Target, the phosphatase tensin-type domain of bovine auxilin: SVTSYTKGDLDFTYVTSRIIVMSFPLDSVDIGFRNQVDDIRSFLDSRHLDHYTVYNLSPKSYRTAKFHSRVSECSWPIRQAPSLHNLFAVCRNMYNWLLQNPKNVCVVHCLDGRAASSILVGAMFIFCNLYSTPGPAVRLLYAKRPGIGLSPSHRRYLGYMCDLLADK

Starting nanobody: QVQLVESGGGLVQPGGSLRLSCVASGFSLSDYRTSLMGWFRQAPGKEREGLSRIMLSPSGATSYSDSVKGRFTISRDNAKNTVYLQMNSLKPEDTAVYYCARGHLLFPDDDEYIYWGQGTQVTVSS

The predicted pose of the binder on its target:
């Protein structure tokens, strides 16, 4: 199925003021309206000029110049969960970006803006010690993006993150 | 429990300097994954104004409002669990109660800070 937008709106959600989740930005010259990538860039530039990094979790690419070359290509497999090592690596990258300047924000997308993005953001909540267990992290995600549908394996990954970060 | 206690306020002449201290207890400033600290002020009858922020990371990234940039400097001493605000070139407009506050890395907006000190009065007059 094709990722759809709400009529007149972008699929673009601030999960926190510093973490944004969106569906894949369309950049199709051959199919018609190409301003979807340009619309997202325009919004991000108006609010967060020089202070955003895009994390592309999907295996699909686009021209990174559209976002001033501030795109991290993570290339997670669509049908497989990322390794815990890769999840930590992306969390560390996002964390380091956020630490460089209090104005910095992370923009996360996969193909549909649901499962993969939710795993990463949930992991970030745990990585940054916002929550020590998966339950509250999942509840915040559902409050901000209803219908994300996290699987048992996704919840297990968040549990693994909690276990690795638990005080010994 | 988390507590923040400000000190170092007082009366100062225009053009003078003060250094405010914010002593933290109940958490460590070296826990860089969870927190940021901010300085705020509020004059009578006015809204609370965010002045400066510092990330509790090894790099210690900072930011400042336009009203104090170049005049105020936020810093910290992890060994003393203390955050400072060095205020130079003080003006009568800087007269206010100054507050130290703690927020979370992911929620840095002024209305999202969780723990607040009781404040210290700064008065700038001749």
């Amino acid at each position: 199925s094709v990722t759809s937008y709400t009529k007149g709106d972008l699929d673009f959600t601030y999960v926190t003021s510093r973490i944004i989740v969106m569906s894949f930005p369309l950049d199709s010259v051959d199919i018609g309206f190409r301003n979807q990538v340009d619309d997202i860039r325009s919004f991000l530039d108006s609010r967060h000029l020089d202070h955003y990094t895009v994390y592309n979790l999907s295996p699909k690419s686009y021209r990174t110049a559209k976002f001033h070359s501030r795109v991290s290509e993570c290339s997670w497999p669509i049908r497989q969960a990322p390794s815990l090592h890769n999840l930590f690596a992306v969390c560390r990258n996002m964390y380091n970006w956020l630490l460089q300047n209090p104005k910095n924000v992370c923009v996360v997308h996969c193909l549909d803006g649901r499962a993969a993005s939710s795993i990463l953001v949930g992991a970030m909540f745990i990585f940054c010690n916002l929550y020590s267990t998966p339950g509250p992290a999942v509840r915040l995600l559902y409050a901000k993006r209803p219908g994300i549908g996290l699987s048992p394996s996704h919840r297990r990954y968040l549990g693994y993150m909690c276990d690795l970060l638990a005080d010994k | 429990q988390v507590q923040l206690v400000e000190s170092g306020g007082g009366l100062v002449q225009p053009g003078g300097s003060l250094r405010l201290s914010c002593v933290a207890s109940g958490f460590s400033l070296s826990d860089y994954r969870t927190s940021l600290m901010g300085w705020f002020r509020q004059a009578p009858g006015k809204e609370r104004e965010g002045l400066s922020r510092i990330m509790l990371s090894p790099s210690g990234a900072t930011s400042y409002s336009d009203s104090v940039k170049g005049r105020f400097t936020i810093s910290r001493d992890n060994a003393k669990n203390t955050v400072y605000l060095q205020m130079n070139s003080l003006k009568p407009e800087d007269t206010a109660v100054y507050y130290c506050a703690r927020g979370h890395l992911l929620f840095p907006d002024d209305d999202e800070y969780i723990y607040w000190g009781q404040g210290t009065q700064v008065t700038v007059s001749s």

The site centers on two target helices, one carrying Tyr95 and Leu99 and the other Phe125 and Cys128. Adjoining loops contribute Thr16 to Arg18, Pro102, Lys103, Asn129 and Leu130. The nanobody's CDR1 starts beside Tyr95, its CDR2 lies over Leu99 and Pro102, and its CDR3 reaches from Arg18 to Leu130. Numbering is sequential along each chain and follows no antibody scheme. All structures and effects on binding here are computed predictions, not laboratory measurements.

Each variant is compared with the parent, the best design up to that point.

## Variant 1

What happens with S57M in CDR2 and H104L in CDR3?

The result is a large predicted loss. In the parent, Ser57 rests on target Leu99, while His104 lies against Cys128 and Leu130 and hydrogen-bonds to the Cys128 backbone. Leucine's side chain cannot make that bond, but the variant has no reliable modelled position, and neither swap can be blamed alone.

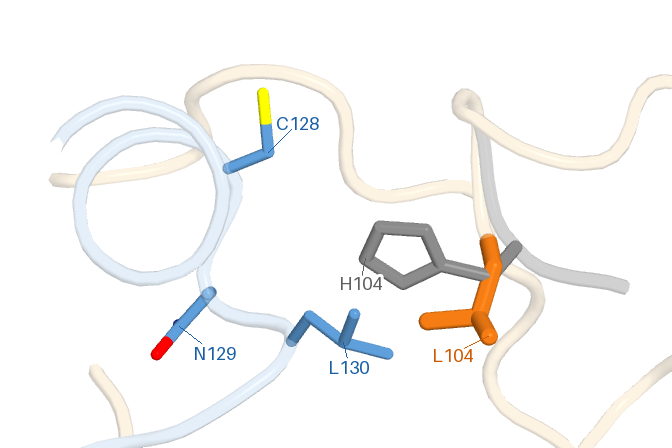
H104L near target Cys128, Asn129 and Leu130, with the old side chain gray, the new one orange and target residues blue. Only one of the repeated predictions is pictured each time, with dashes for its possible hydrogen bonds; the discussion ignores those that don't recur across predictions.

## Variant 2

How do two CDR3 swaps, H104M and P108Y, fare?

Predicted binding is about unchanged, so the parent stays. Met104 still touches target Leu130 but gives up Cys128, hydrogen bond included. Tyr108 keeps proline's contact with target Arg18, reaches Pro102 and Lys103, and bonds through its backbone to Ser17. Gains at one position may offset losses at the other.

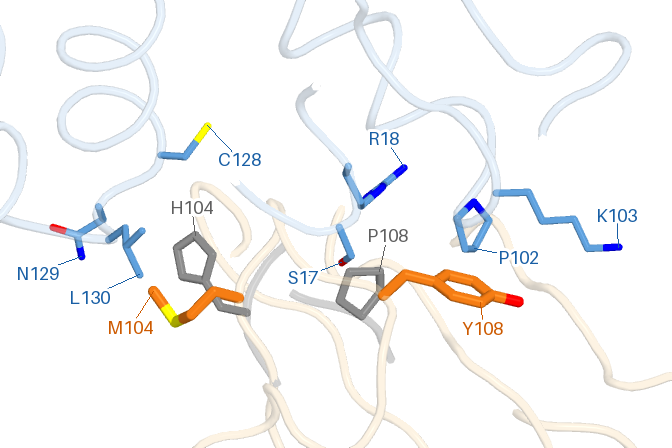
P108Y and H104M with target Ser17, Arg18, Pro102, Lys103, Cys128 and Leu130.

## Variant 3

What follows from T34V in CDR1 with M55G in CDR2?

This variant is predicted to bind worse and is dropped. The parent's Thr34 touches target Asn129, and its Met55 covers Leu99 and Pro102. Glycine has no side chain to cover that nonpolar patch, a plausible cost, though the new pose is uncertain and valine may contribute.

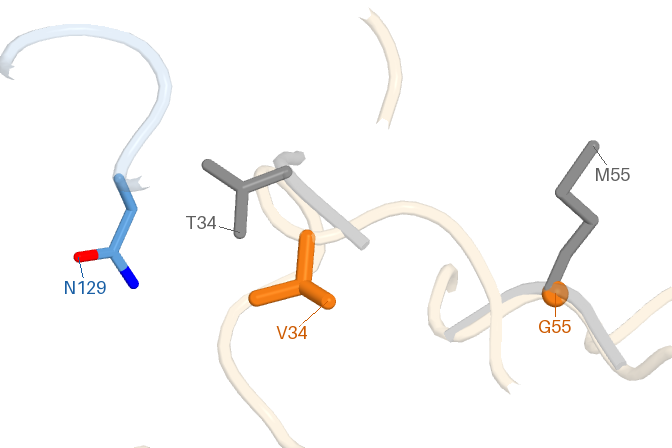
M55G and T34V with target Asn129, the old binder superimposed on the new pose.

## Variant 4

What does M55L do by itself?

Predicted affinity is higher, and this becomes the parent. Leu55 retains methionine's contacts with target Leu99 and Pro102 and adds Asn101. Leucine is similarly hydrophobic but less flexible, so it may settle onto this patch at a lower cost in lost motion.

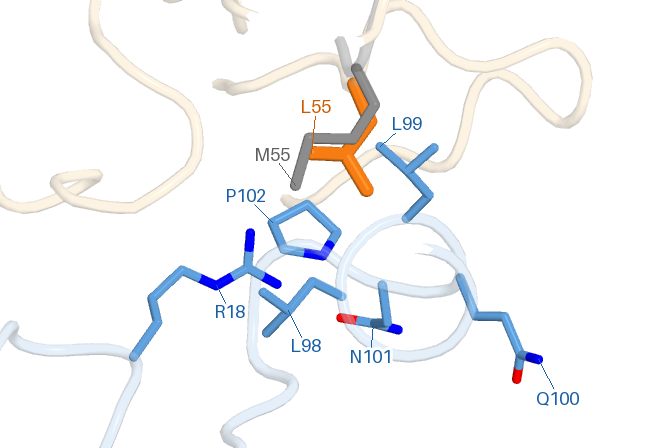
M55L beside target Arg18 and Leu98 through Pro102.

## Variant 5

How does the new parent respond to T34N?

The swap is expected to reduce affinity and is not kept. Where threonine touches target Asn129, Asn34 lies against Tyr95 and hydrogen-bonds to it and to the Cys128 backbone. However, binder Arg33 loses its packing against Tyr95 and its bond to the Phe127 backbone, and binder Leu55 leaves Leu99. These losses may outweigh the new bonds and a couple of added CDR3 contacts.

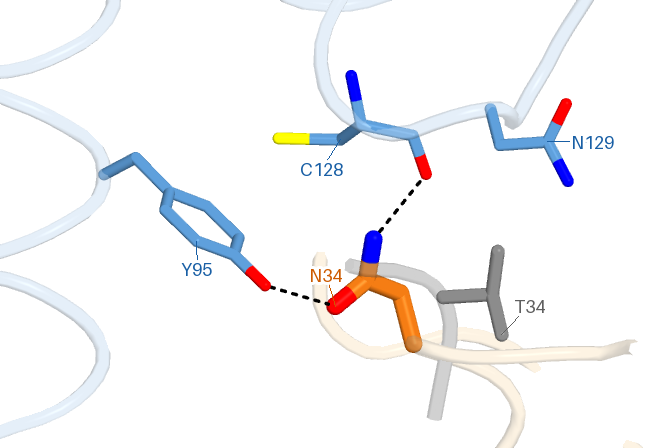
T34N among target Tyr95, Cys128 and Asn129.

## Variant 6

What comes of Y32W in CDR1 and L105W in CDR3?

Predicted binding is sharply reduced, and the parent stands. Its Tyr32 and Leu105 both sit against target Tyr95 and Leu99, with their backbones bonded to Tyr95 and Arg18 respectively. Two tryptophans might overcrowd this shared surface, but no dependable pose emerges to confirm that.

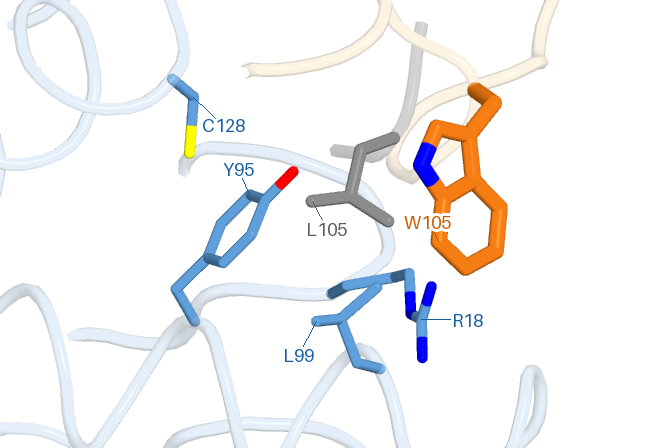
L105W with target Arg18, Tyr95, Leu99 and Cys128.

## Variant 7

How does CDR2 take L55I together with S57G?

Predicted affinity is probably lower, so the pair is set aside. Ile55 holds target Leu99 and Pro102 but not Asn101, and Gly57 lacks serine's contact with Leu99. Other binder residues gain contacts on this patch, while Arg33 loses its bond to target Phe127 and Thr34 leaves Asn129. The effects of the two swaps cannot be separated here.

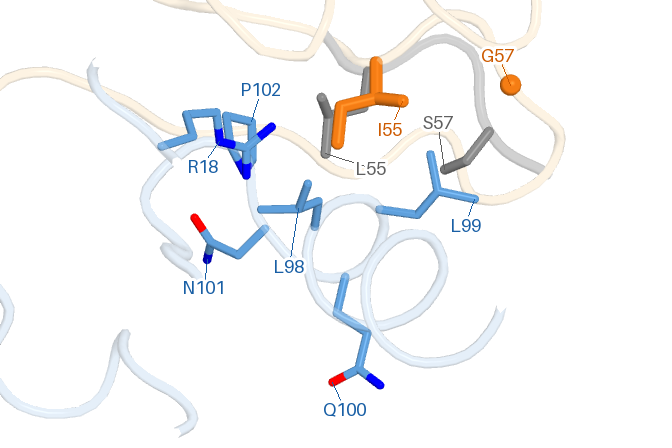
L55I and S57G beside target Arg18 and Leu98 through Pro102.

## Variant 8

What happens when T34N and L55I are combined?

The pair brings a large predicted gain, and both swaps enter the parent. Asn34 trades threonine's contact with target Asn129 for packing against Cys128 and hydrogen bonds to Tyr95 and the Cys128 backbone. Ile55 gives up Asn101 but covers Leu99 and Pro102, and binder Arg53 joins it on Pro102.

Binder Arg33 loses the same contacts as in variant 5, but this time position 55 stays on Leu99. Isoleucine may therefore suit the rearranged CDR1 better than leucine does. Each swap appears in an earlier discarded variant, so the credit belongs to the combination.

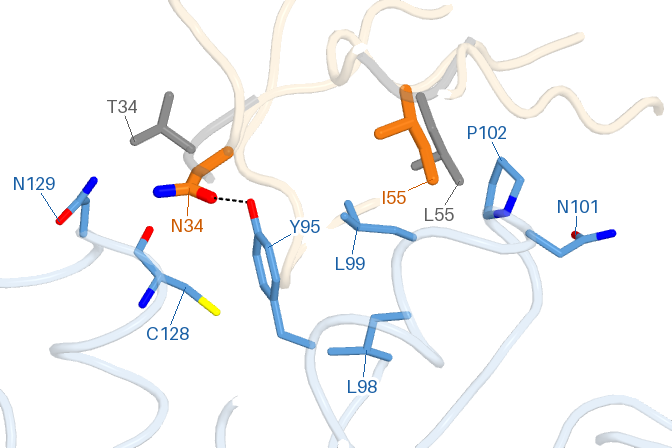
L55I and T34N with target Tyr95, Leu99, Pro102, Cys128 and Asn129.

## Variant 9

What is the effect of R33P in CDR1 with F107M in CDR3?

Predicted binding is slightly improved, and both are carried forward. Arg33 only grazes target Tyr95 and Leu99, and Pro33 only grazes Tyr95. Met107 touches target Thr16 and Leu130 just as phenylalanine does. Binder Asn34 gains packing against Tyr95, perhaps because proline stiffens its loop, although neither swap is tested alone.

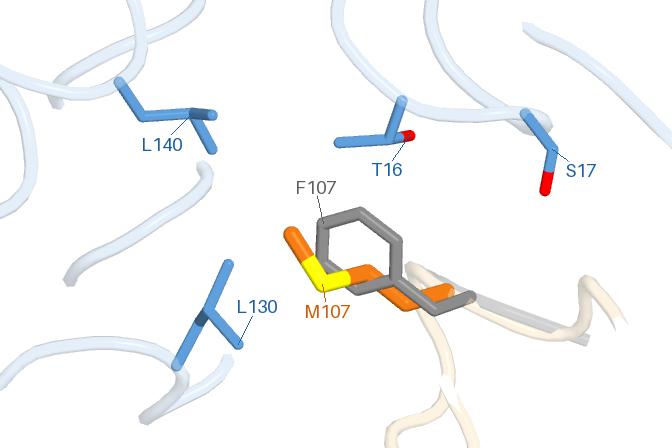
F107M near target Thr16, Ser17, Leu130 and Leu140.

## Variant 10

What if N34T and M107F restore two starting residues?

Predicted affinity is about the same, and the parent is retained. Thr34 lacks asparagine's hydrogen bond to target Tyr95, yet still lies against Tyr95 and Cys128 and bonds to the Cys128 backbone. Phe107 keeps target Thr16 and Leu130. With Pro33 and Ile55 in the binder, the bond to Tyr95 seems dispensable.

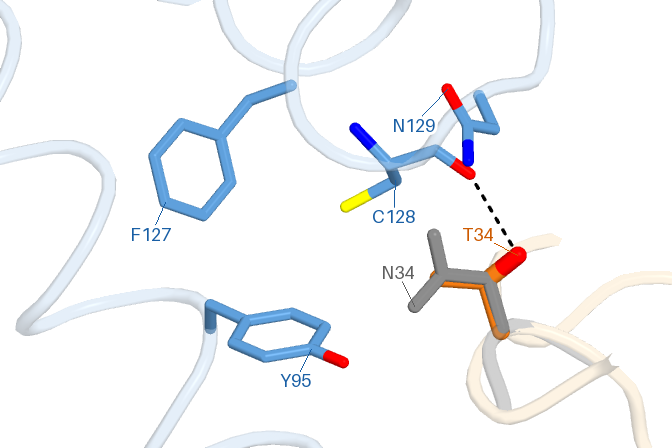
N34T beside target Tyr95, Phe127, Cys128 and Asn129.

## Variant 11

What does P58G do in CDR2?

The variant is predicted to bind far worse and is discarded. Neither proline nor glycine makes lasting contact with the target. The flanking binder residues, however, both lose target Leu99: Ser57 its packing and Ser59 its hydrogen bond to the backbone. Binder Asn34 also loses its packing against Tyr95. Proline probably holds CDR2 in a shape that flexible glycine cannot maintain.

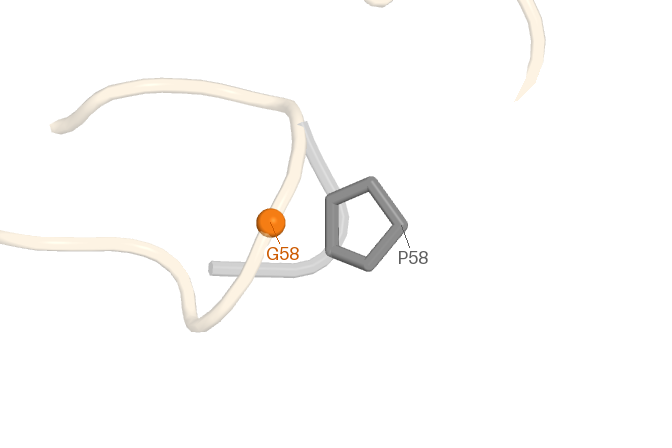
P58G, with no target residue near enough to be drawn.

## Variant 12

How does D109L in CDR3 compare with the parent?

Predicted binding is essentially unchanged, and Asp109 stays. Its hydrogen bond to target Ser17 gives way to leucine packing against the same residue, which suggests that neither the bond nor the negative charge is essential.

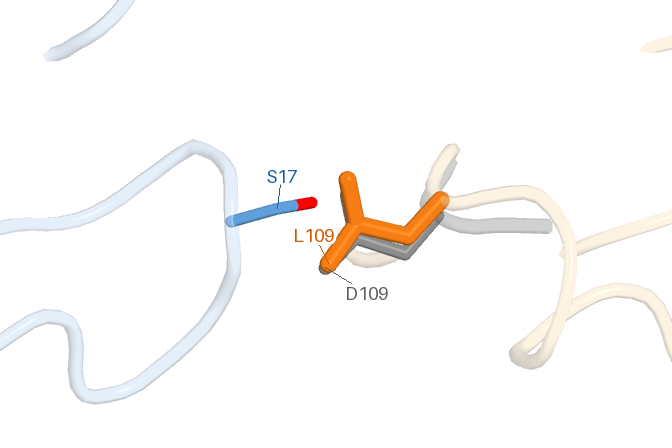
D109L next to target Ser17.

## Variant 13

What results from the adjacent swaps H104I and L105R?

Predicted affinity is much lower, and neither is kept. The parent's His104 bonds to the backbones of target Cys128 and Leu130, and its Leu105 nestles against Tyr95 and Leu99. Isoleucine's side chain cannot hydrogen-bond, and arginine would bring charge to a largely nonpolar surface. Either could be responsible, and the variant's pose is too uncertain to interpret.

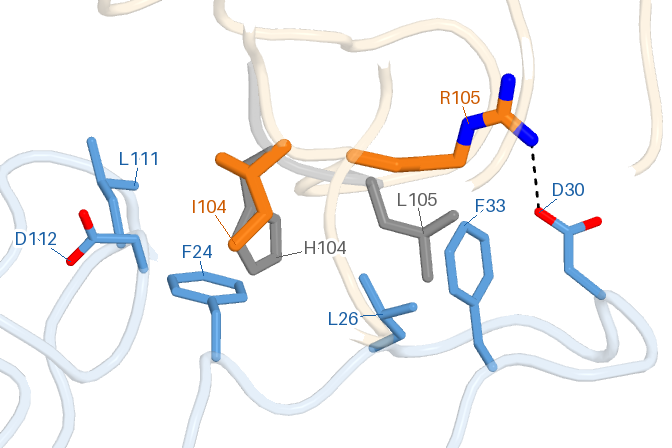
L105R and H104I with target Phe24, Leu26, Asp30, Phe33, Leu111 and Asp112, the old binder superimposed on the new pose.

## Variant 14

What happens with S57A in CDR2?

There is no clear predicted gain or loss, so serine remains. Ala57 touches target Leu99 as Ser57 does, implying that the hydroxyl adds little against this hydrocarbon side chain.

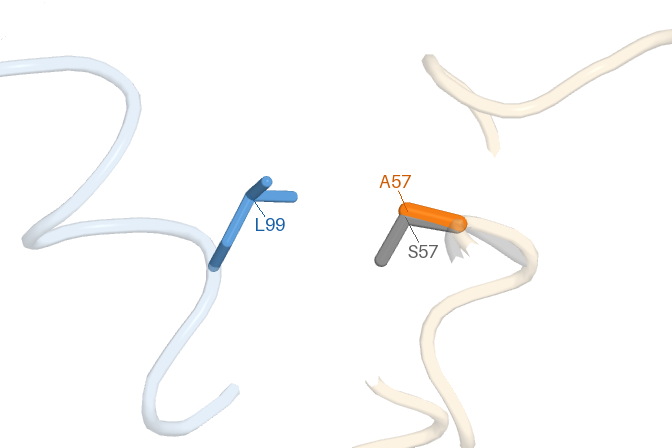
S57A beside target Leu99.

## Variant 15

How does L105V fare in CDR3?

This swap is expected to reduce affinity, and leucine stays. Val105 preserves the backbone hydrogen bond to target Arg18 but loses contact with Tyr95 and Leu99. Valine is one carbon shorter, so the position appears to need reach as well as hydrophobicity.

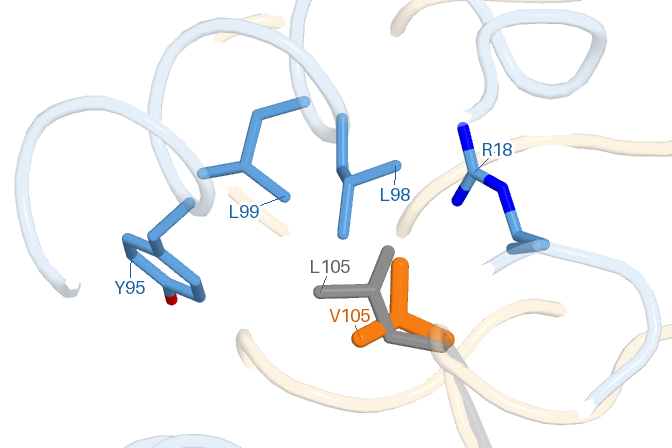
L105V with target Arg18, Tyr95, Leu98 and Leu99.

## Variant 16

What does S57G do by itself?

Predicted binding holds about level, and the parent is kept. Gly57 loses serine's contact with target Leu99, while binder Asp109 gains packing against Ser17 and binder Tyr113 reaches Leu130 and Tyr131. The lost contact may be minor, or these additions may compensate.

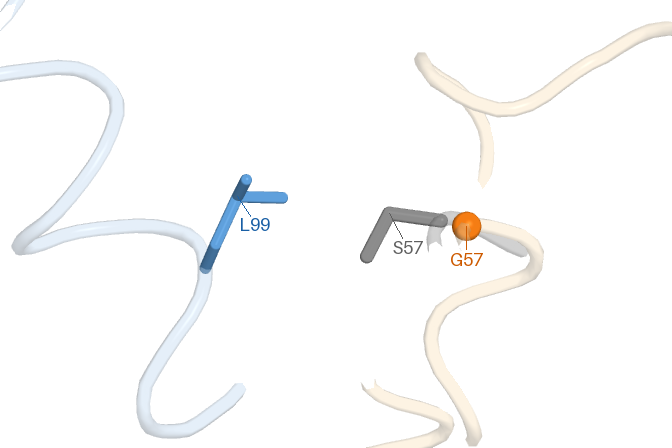
S57G beside target Leu99.

## The resulting design

The best design overall is variant 9: QVQLVESGGGLVQPGGSLRLSCVASGFSLSDYPNSLMGWFRQAPGKEREGLSRIILSPSGATSYSDSVKGRFTISRDNAKNTVYLQMNSLKPEDTAVYYCARGHLLMPDDDEYIYWGQGTQVTVSS

It differs from the start by R33P, T34N, M55I and F107M, and is predicted to bind far better, with a confidently modelled interface.

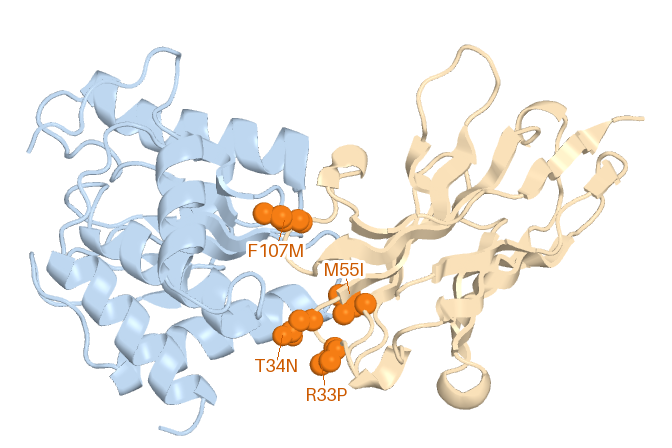
The final complex, with the target pale blue, the binder pale orange and the side chains that differ from the start as orange spheres.

## What this target wants

The predictions favor hydrophobic coverage supported by hydrogen bonds to the target's backbone. In CDR3, Leu105 spans target Tyr95 and Leu99, while His104 bonds to the backbones of Cys128 and Leu130. Binder Leu106, never varied, sits against Ile19, Met124, Phe125 and Cys128. Either methionine or phenylalanine at binder position 107 covers Thr16 and Leu130.

In CDR2, they favor a branched nonpolar residue at 55 over target Leu99 and Pro102, with Pro58 apparently shaping the loop. In CDR1, position 34 suits a small polar side chain that bonds to the target's Cys128 backbone. Asparagine brings a predicted gain when paired with Ile55, and threonine appears comparable once Pro33 is also present. Binder position 57 accepts serine, alanine or glycine in the final design, and 109 accepts aspartate or leucine.

The predictions argue most directly against glycine at 58 and a shorter side chain at 105. Bulky or charged residues at 105, leucine or isoleucine at 104, and glycine at 55 also look unfavorable, though each is seen only alongside a second swap.